Side-chain swaps in an antibody against a YlxR domain-containing protein

This site on the YlxR domain-containing protein is crowded with arginines and lysines, with polar amides among them. Such groups are comfortable in water, so an antibody that covers them must make up for the water it displaces. The binder here is an antibody Fv, and all its structures and binding effects come from computer prediction, not from measurement.

Target sequence: MAQKRKIPQRKCIVTNEMRPKKELIRIVRTKEGDVFVDETGKKNGRGAYLSKDREVIDKAEKTGALNRQFNAEIEPAIYEELRQIADGTKHAK

Starting design: VH: QITLKESGPTLVKPTQTLTLTCTFSGFSLDTKLMFVSWIRQPPGKALEWLALIGQKDIKDNNPSLKSRLTVTKDTSKNQVVLTMTNMDPVDTATYYCARSDSFETFDYWGQGTLVTVSS VL: DIQMTQSPSSLSTSVGDRVTITCRASQEIEKFVAWYQQKPGKAPKLLIYEASTLQSGVASRFSGSGSGTDFTFTISSLQPEDVATYFCQQDELFPWTFGQGTKLEIK

Modelled complex:
């Protein structure tokens, strides 16, 4: 009997397009207000998703999309980490 | 004891600007992840989130109303002020201010104030 | 924006009955759903957040469950004071949005 397979999809908060989770980078804000990149998808907190695309990450920084989603200030180091993942210069996972 | 209370006009004519004040006590907007939001409810309809304001320069408006909304605060008076321009009869609603934390859920609410927009 | 669709829109049942209200999100969200009770002429009262966590001071007969797109709110044994309208809210994706409500009455 064939198994049904559902691929979880999430919205990229910059493009507003639904994508498979594996094509996205998860950023998490904890209930303490700390923000970090969640490469495993297992970290507790509120999630936001961005496409693995440098232009999307640049636009997120310019427009403040993560700031609005998290109601928090986002450290520049977060965007540097996101760009490295999008460029493939760091293990993305 | 945490309280919030809305104050301002109850009747506004079309095109006028609405100004509402939320006076709160028992918490401070100088606390990380502490926010006051404005939320409205047209008679018999769903709640609509309008705007929030928190620590430092953190504030946001519902994108559907962004050009019409301004939110400001006076932390020394424990007050938040909503200004909404170009009022229309469809903006008739009960307006609430409410507190939220890191869960973006509203654990304390004011009693609400009905604002009617009519000629 | 995420649309939250509640069902049923109204419900009339007896004291002691189990009440079930559902809320469906227009896209997959994780667990950031809250439930509110609103009595006539009053502001909403937060009952449940993060889909299933009971707010402090809320009676244990109230519960919630669900993930993804389908969320359920339950009153295990309806009491007379539970007559109200119940709303879901998603707080996963900005801007935050509310369901249109379920009016609960007693026969």
């Amino acid at each position: 009997m064939a198994q049904k397979r559902k691929i979880p999809q999430r919205k990229c908060i910059v493009t507003n397009e639904m994508r498979p989770k594996k094509e996205l980078i998860r950023i998490v804000r904890t209930k303490e207000g700390d923000v970090f990149v969640d490469e495993t998808g297992k970290k507790n907190g509120r999630g936001a998703y961005l496409s693995k695309d440098r232009e999307v990450i640049d636009k997120a920084e310019k427009t403040g999309a993560l700031n609005r989603q998290f109601n928090a200030e986002i450290e520049p180091a977060i965007y540097e980490e996101l760009r490295q993942i999008a460029d493939g210069t760091k293990h993305a996972k | 004891q945490i309280t919030l209370k809305e104050s301002g006009p109850t009747l506004v004519k079309p095109t006028q600007t609405l100004t509402l004040t939320c006076t709160f006590s028992g918490f401070s907007l100088d606390t990380k992840l502490m926010f006051v939001s404005w939320i409205r409810q047209p008679p018999g309809k769903a709640l609509e989130w309008l705007a929030l304001i928190g620590q430092k320069d953190i504030k946001d408006n519902n994108p559907s109303l962004k050009s019409r909304l301004t939110v400001t605060k006076d932390t020394s008076k424990n007050q938040v002020v909503l200004t909404m321009t170009n009022m229309d009869p469809v903006d008739t609603a009960t307006y609430y201010c409410a507190r939220s934390d890191s869960f973006e859920t509203f654990d304390y609410w004011g009693q609400g104030t009905l604002v009617t927009v009519s000629s | 924006d995420i649309q939250m669709t509640q069902s049923p829109s109204s419900l009339s049942t007896s004291v002691g009955d189990r009440v079930t209200i559902t809320c469906r999100a227009s896209q997959e969200i994780e667990k950031f759903v809250a439930w509110y009770q609103q009595k006539p002429g009053k502001a909403p009262k937060l009952l449940i957040y993060e889909a299933s966590t009971l707010q402090s001071g809320v009676a244990s007969r109230f519960s919630g469950s669900g993930s993804g797109t389908d969320f359920t709110f339950t009153i295990s044994s309806l009491q007379p004071e539970d007559v109200a309208t119940y709303f879901c809210q998603q707080d996963e994706l900005f801007p935050w949005t509310f369901g249109q409500g379920t009016k609960l009455e007693i026969k």

Numbering runs sequentially along each chain, without an antibody numbering scheme. Binder residues are marked heavy or light, and all others belong to the target.

The first round combines light E28→G + light F32→G, both in CDR-L1, and computed binding goes down sharply. In the starting design, light E28 forms a salt bridge with target R10, while the ring of light F32 rests against G45 and R46. Glycine has no side chain to do either job. The variant cannot be placed reliably on the target, so blaming those contacts is an inference. The swaps are dropped.

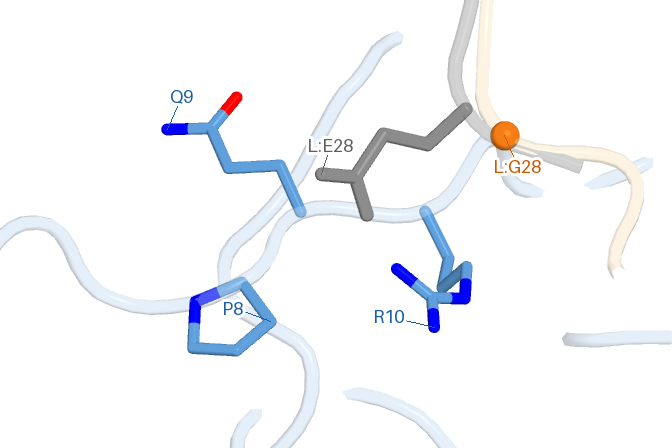
Light E28→G near target P8, Q9 and R10, with the old side chain gray, the new residue orange and target residues blue. Here and below, any dashes link polar atoms that lie close in one sampled model; only those that persist from model to model count as bonds in the text.

Light E28→G alone gives a predicted loss, though a smaller one. The bound position is again uncertain, but glycine may cost the contact with R10 or loosen the loop. The gap between these two rounds suggests that the light F32 ring also contributes. The starting design stays.

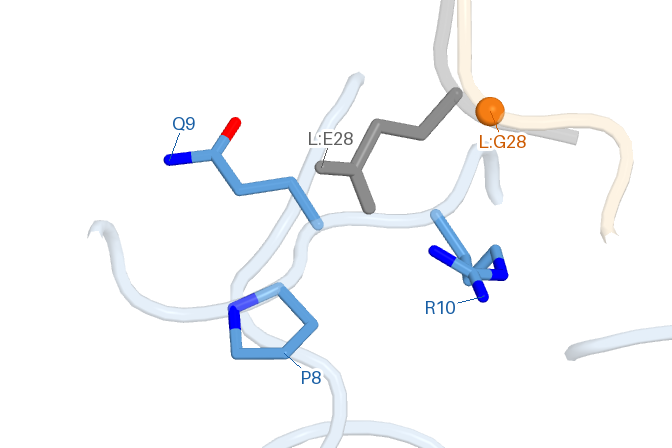
Light E28→G beside target P8, Q9 and R10.

In CDR-L3, light F94→K is predicted to boost binding. The phenylalanine lies against R68 on a target helix, and its backbone hydrogen-bonds to Q69. Lysine keeps that bond and adds hydrogen bonds to N71 and the backbone of R68. Carbonyl oxygens near the end of a helix often lack partners, which may make this a good place for an amino group. This variant becomes the best design so far.

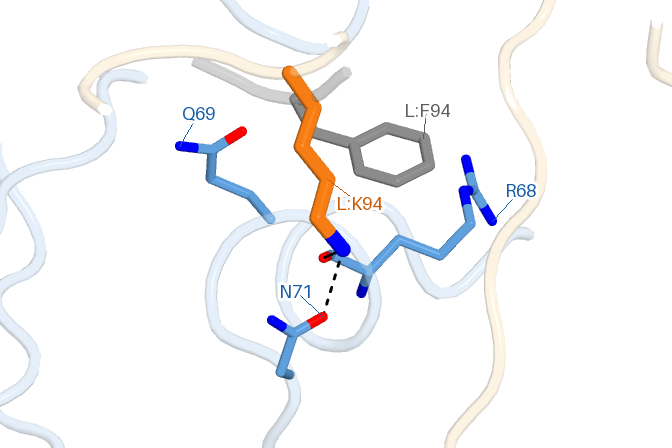
Light F94→K with target R68, Q69 and N71.

Heavy S102→D, in CDR-H3, is expected to reduce affinity. The serine nestles against K31 and hydrogen-bonds to that residue's backbone, while its own backbone bonds to R29. Aspartate only grazes R29, and heavy E104 loses its hydrogen bond to N71. An acid looks attractive among basic residues, but a carboxylate cannot donate a hydrogen bond as a hydroxyl can, which probably matters more here. Serine is retained.

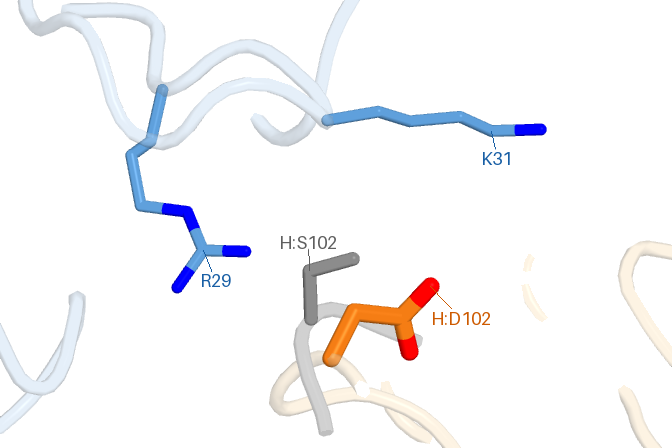
Heavy S102→D with target R29 and K31.

With light L93→T, computed binding is essentially unchanged. This CDR-L3 leucine leans on target K11, whereas the shorter threonine just brushes Q69. Heavy L33 also loses contact with target E32. Neither lost contact seems to count for much, and leucine stays.

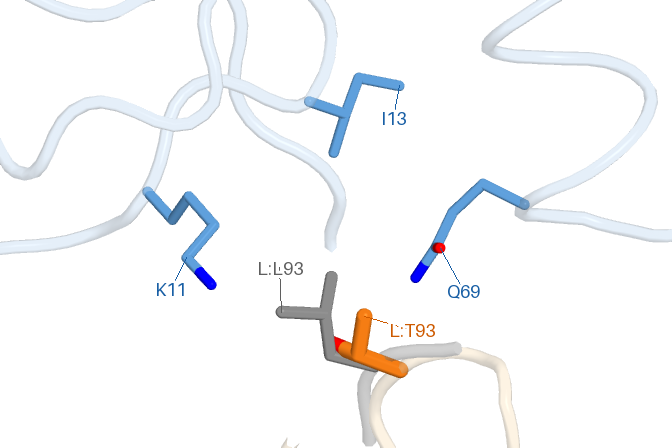
Light L93→T among target K11, I13 and Q69.

The next round, heavy K32→N in CDR-H1, brings neither a predicted gain nor a loss. Lysine sits against target G33, and asparagine makes only glancing contact with target E32. The long, charged side chain appears dispensable in this design, but the swap offers no advantage and is left behind.

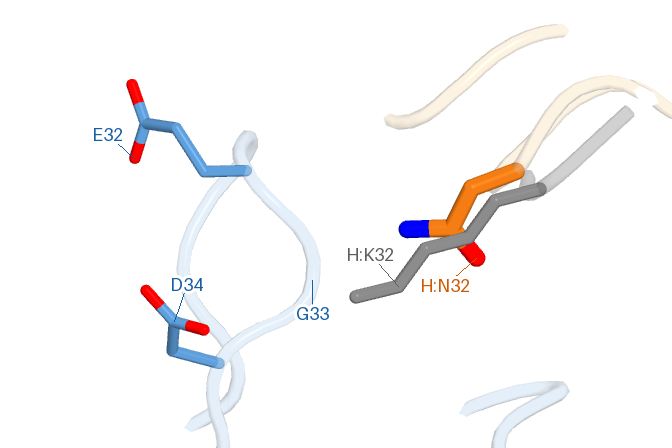
Heavy K32→N near target E32, G33 and D34.

Back in CDR-L3, light E92→S makes computed binding go up. Both residues hydrogen-bond to Q69 through their backbone, so the contacts do not explain the gain. Possibly the glutamate pays for shedding water without earning a salt bridge in return. Light S92 joins light K94 in the best design so far.

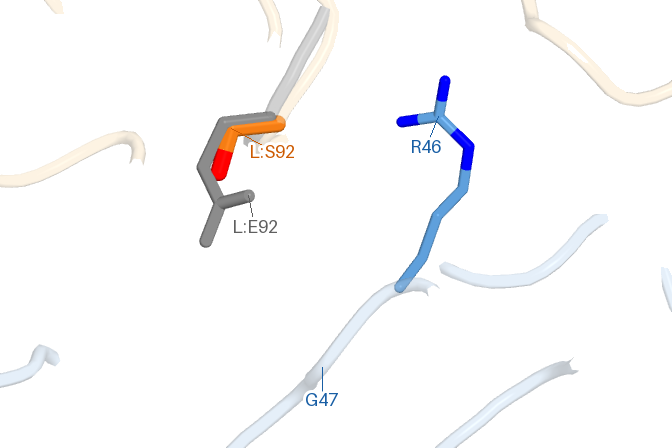
Light E92→S beside target R46 and G47.

Light E28→D leaves predicted affinity about level. In the best design so far, the glutamate simply lies against R10. The shorter aspartate keeps that contact and forms a salt bridge as well, to no evident benefit, which suggests that charge pairing is worth little at this position. Glutamate remains.

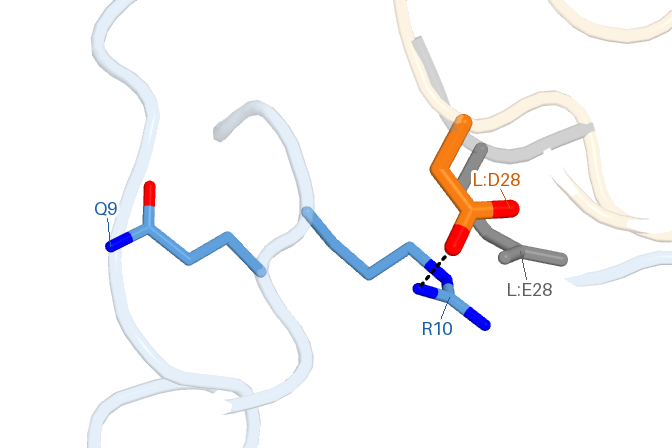
Light E28→D with target Q9 and R10.

Light K94→L produces a large predicted loss. Leucine preserves the backbone hydrogen bond to Q69 but gives up the lysine's packing against R68 and its bonds to N71 and the R68 backbone. The bond from heavy E104 to N71 disappears too. A hydrocarbon side chain presumably leaves these polar groups unsatisfied, and lysine is kept.

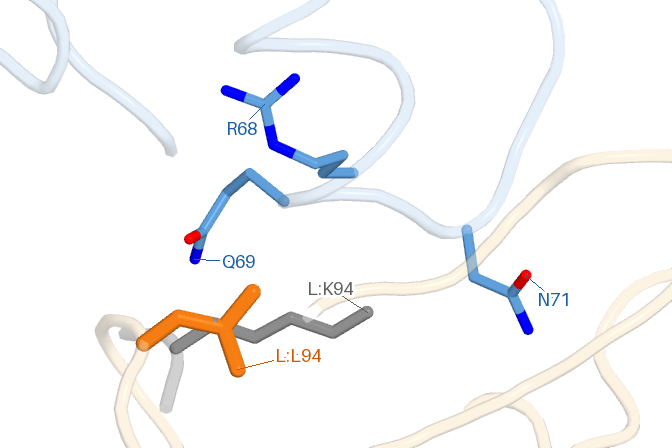
Light K94→L with target R68, Q69 and N71.

At the same position, light K94→R is predicted to diminish binding greatly. Arginine retains the positive charge and hydrogen-bonds to N71 and the backbones of R68 and Q69. However, it no longer packs against R68, and heavy E104 again lets go of N71. These changes hardly account for so large a drop. The broad guanidinium group may fit poorly where a compact amino group sits well, so lysine stays.

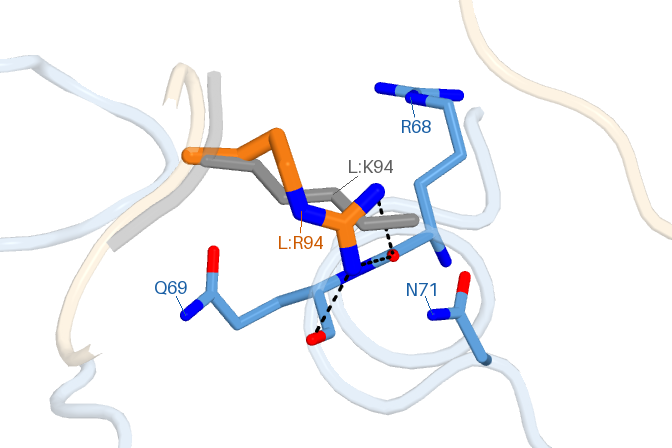
Light K94→R with target R68, Q69 and N71.

After light E30→Y in CDR-L1, computed binding goes down. The glutamate, which starts out with salt bridges to R10 and R26 and a hydrogen bond to Y49, only skims those residues in the best design so far. Tyrosine finds no lasting contact at all. Since opposite charges attract at a distance, even a loosely held acid may help beside these arginines. The swap is discarded.

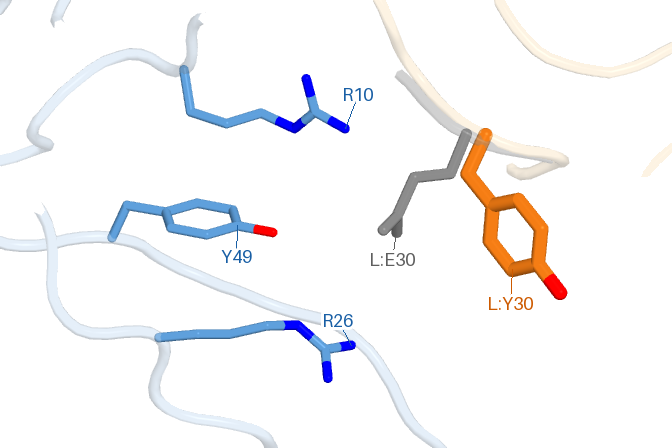
Light E30→Y near target R10, R26 and Y49.

The following round changes both CDR3 loops with heavy F103→H + light W96→Y, a pair expected to enhance affinity. Histidine keeps the phenylalanine's backbone hydrogen bond to R46 but not its packing on K31. Tyrosine hydrogen-bonds to N71, where tryptophan has only faint contact with Q69 and N71. Elsewhere, salt bridges form from heavy K32 to D34, heavy E104 to R46 and light E30 to R10.

Heavy E104 also loses its bond to N71, so that loss need not be harmful in itself. Tyrosine may be taking over N71 while the acid engages R46, but neither swap is tested alone and neither can claim the credit. Both enter the best design so far.

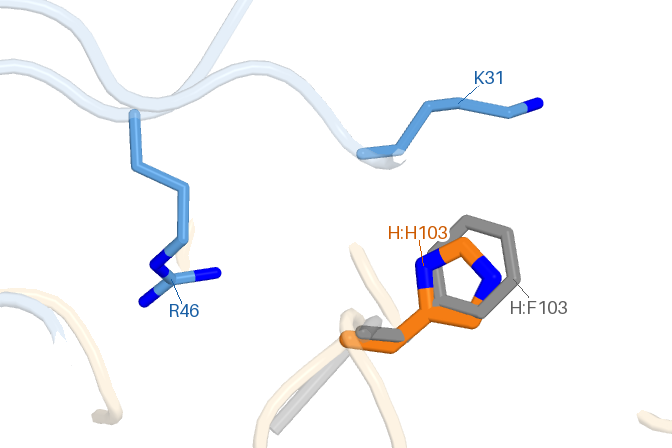
Heavy F103→H with target K31 and R46.

Light E28→F makes little difference to computed binding. The ring lies against R10, as the glutamate does. Around it, light E30 trades R10 for R26, heavy K32 trades D34 for the backbone of target E32, heavy H103 meets K31, and light L93 leaves K11. Taken with the glycine and aspartate rounds, this suggests that having a side chain against R10 matters more than its charge. Glutamate is retained.

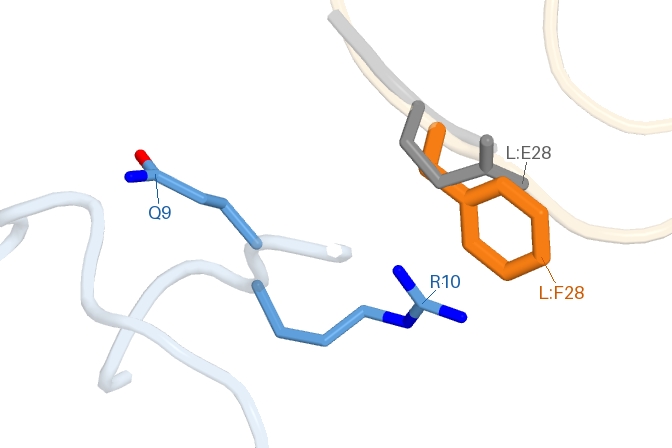
Light E28→F with target Q9 and R10.

For heavy E104→L in CDR-H3, the result is a predicted loss. Glutamate forms salt bridges with R29 and R46 and also rests against R46, while leucine keeps only the packing. A new hydrogen bond from heavy K32 to the target E32 backbone and renewed contact between light K94 and R68 do not compensate. The arginines probably need a countercharge here, and the acid stays.

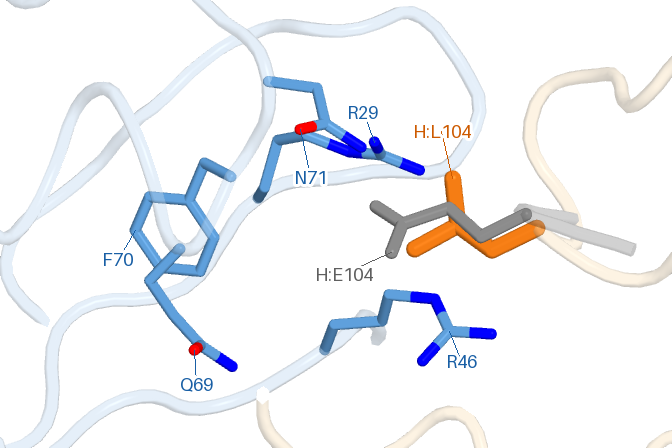
Heavy E104→L among target R29, R46, Q69, F70 and N71.

With light L93→F, predicted affinity holds steady. Phenylalanine leans on K11 much as leucine does, while heavy H103 gains contact with K31 and heavy L33 parts from target E32. As with threonine, the position seems tolerant of size and shape. The swap is not carried forward.

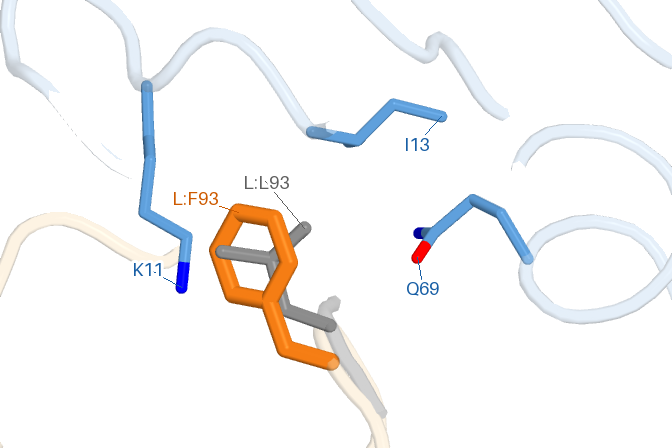
Light L93→F among target K11, I13 and Q69.

The best design overall carries heavy F103→H + light E92→S + light F94→K + light W96→Y. It shows a large predicted gain over the start, and its interface is modelled with confidence.

Final design: VH: QITLKESGPTLVKPTQTLTLTCTFSGFSLDTKLMFVSWIRQPPGKALEWLALIGQKDIKDNNPSLKSRLTVTKDTSKNQVVLTMTNMDPVDTATYYCARSDSHETFDYWGQGTLVTVSS VL: DIQMTQSPSSLSTSVGDRVTITCRASQEIEKFVAWYQQKPGKAPKLLIYEASTLQSGVASRFSGSGSGTDFTFTISSLQPEDVATYFCQQDSLKPYTFGQGTKLEIK

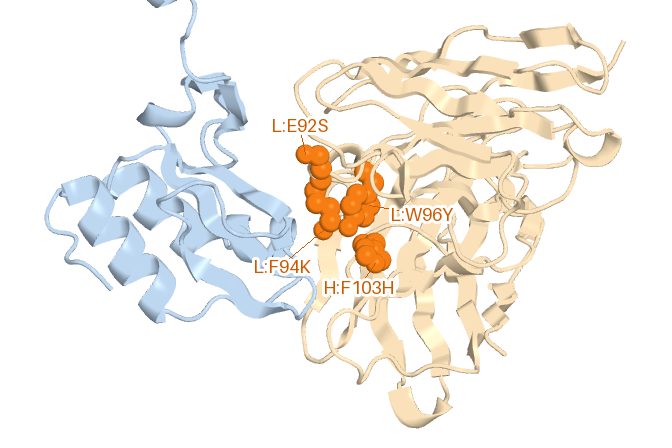
The whole final complex, with the target pale blue, the binder pale orange and side chains that differ from the start as orange spheres.

The predictions favor polar groups matched to particular partners, chiefly in the CDR3 loops. Light 94 is best served by lysine, reaching N71 and the R68 backbone. Heavy 104 favors an acid between R29 and R46, and light D91, never varied, also pairs with R46. Serine is preferred at heavy 102 and light 92, and heavy H103 with light Y96 is favored as a pair. In CDR-L1, the predictions support an acid at light 30, a side chain against R10 at light 28, and probably the ring at light 32. Light 93 and heavy 32 tolerate the alternatives tried.

The swaps to avoid, on these predictions, are glycines at the tested CDR-L1 positions, bulky uncharged replacements for the acids at heavy 104 and light 30, and leucine or even arginine at light 94. Nor does this basic surface reward negative charge everywhere: at heavy 102 and light 92, computed binding is better with a small hydroxyl side chain than with the acid tried.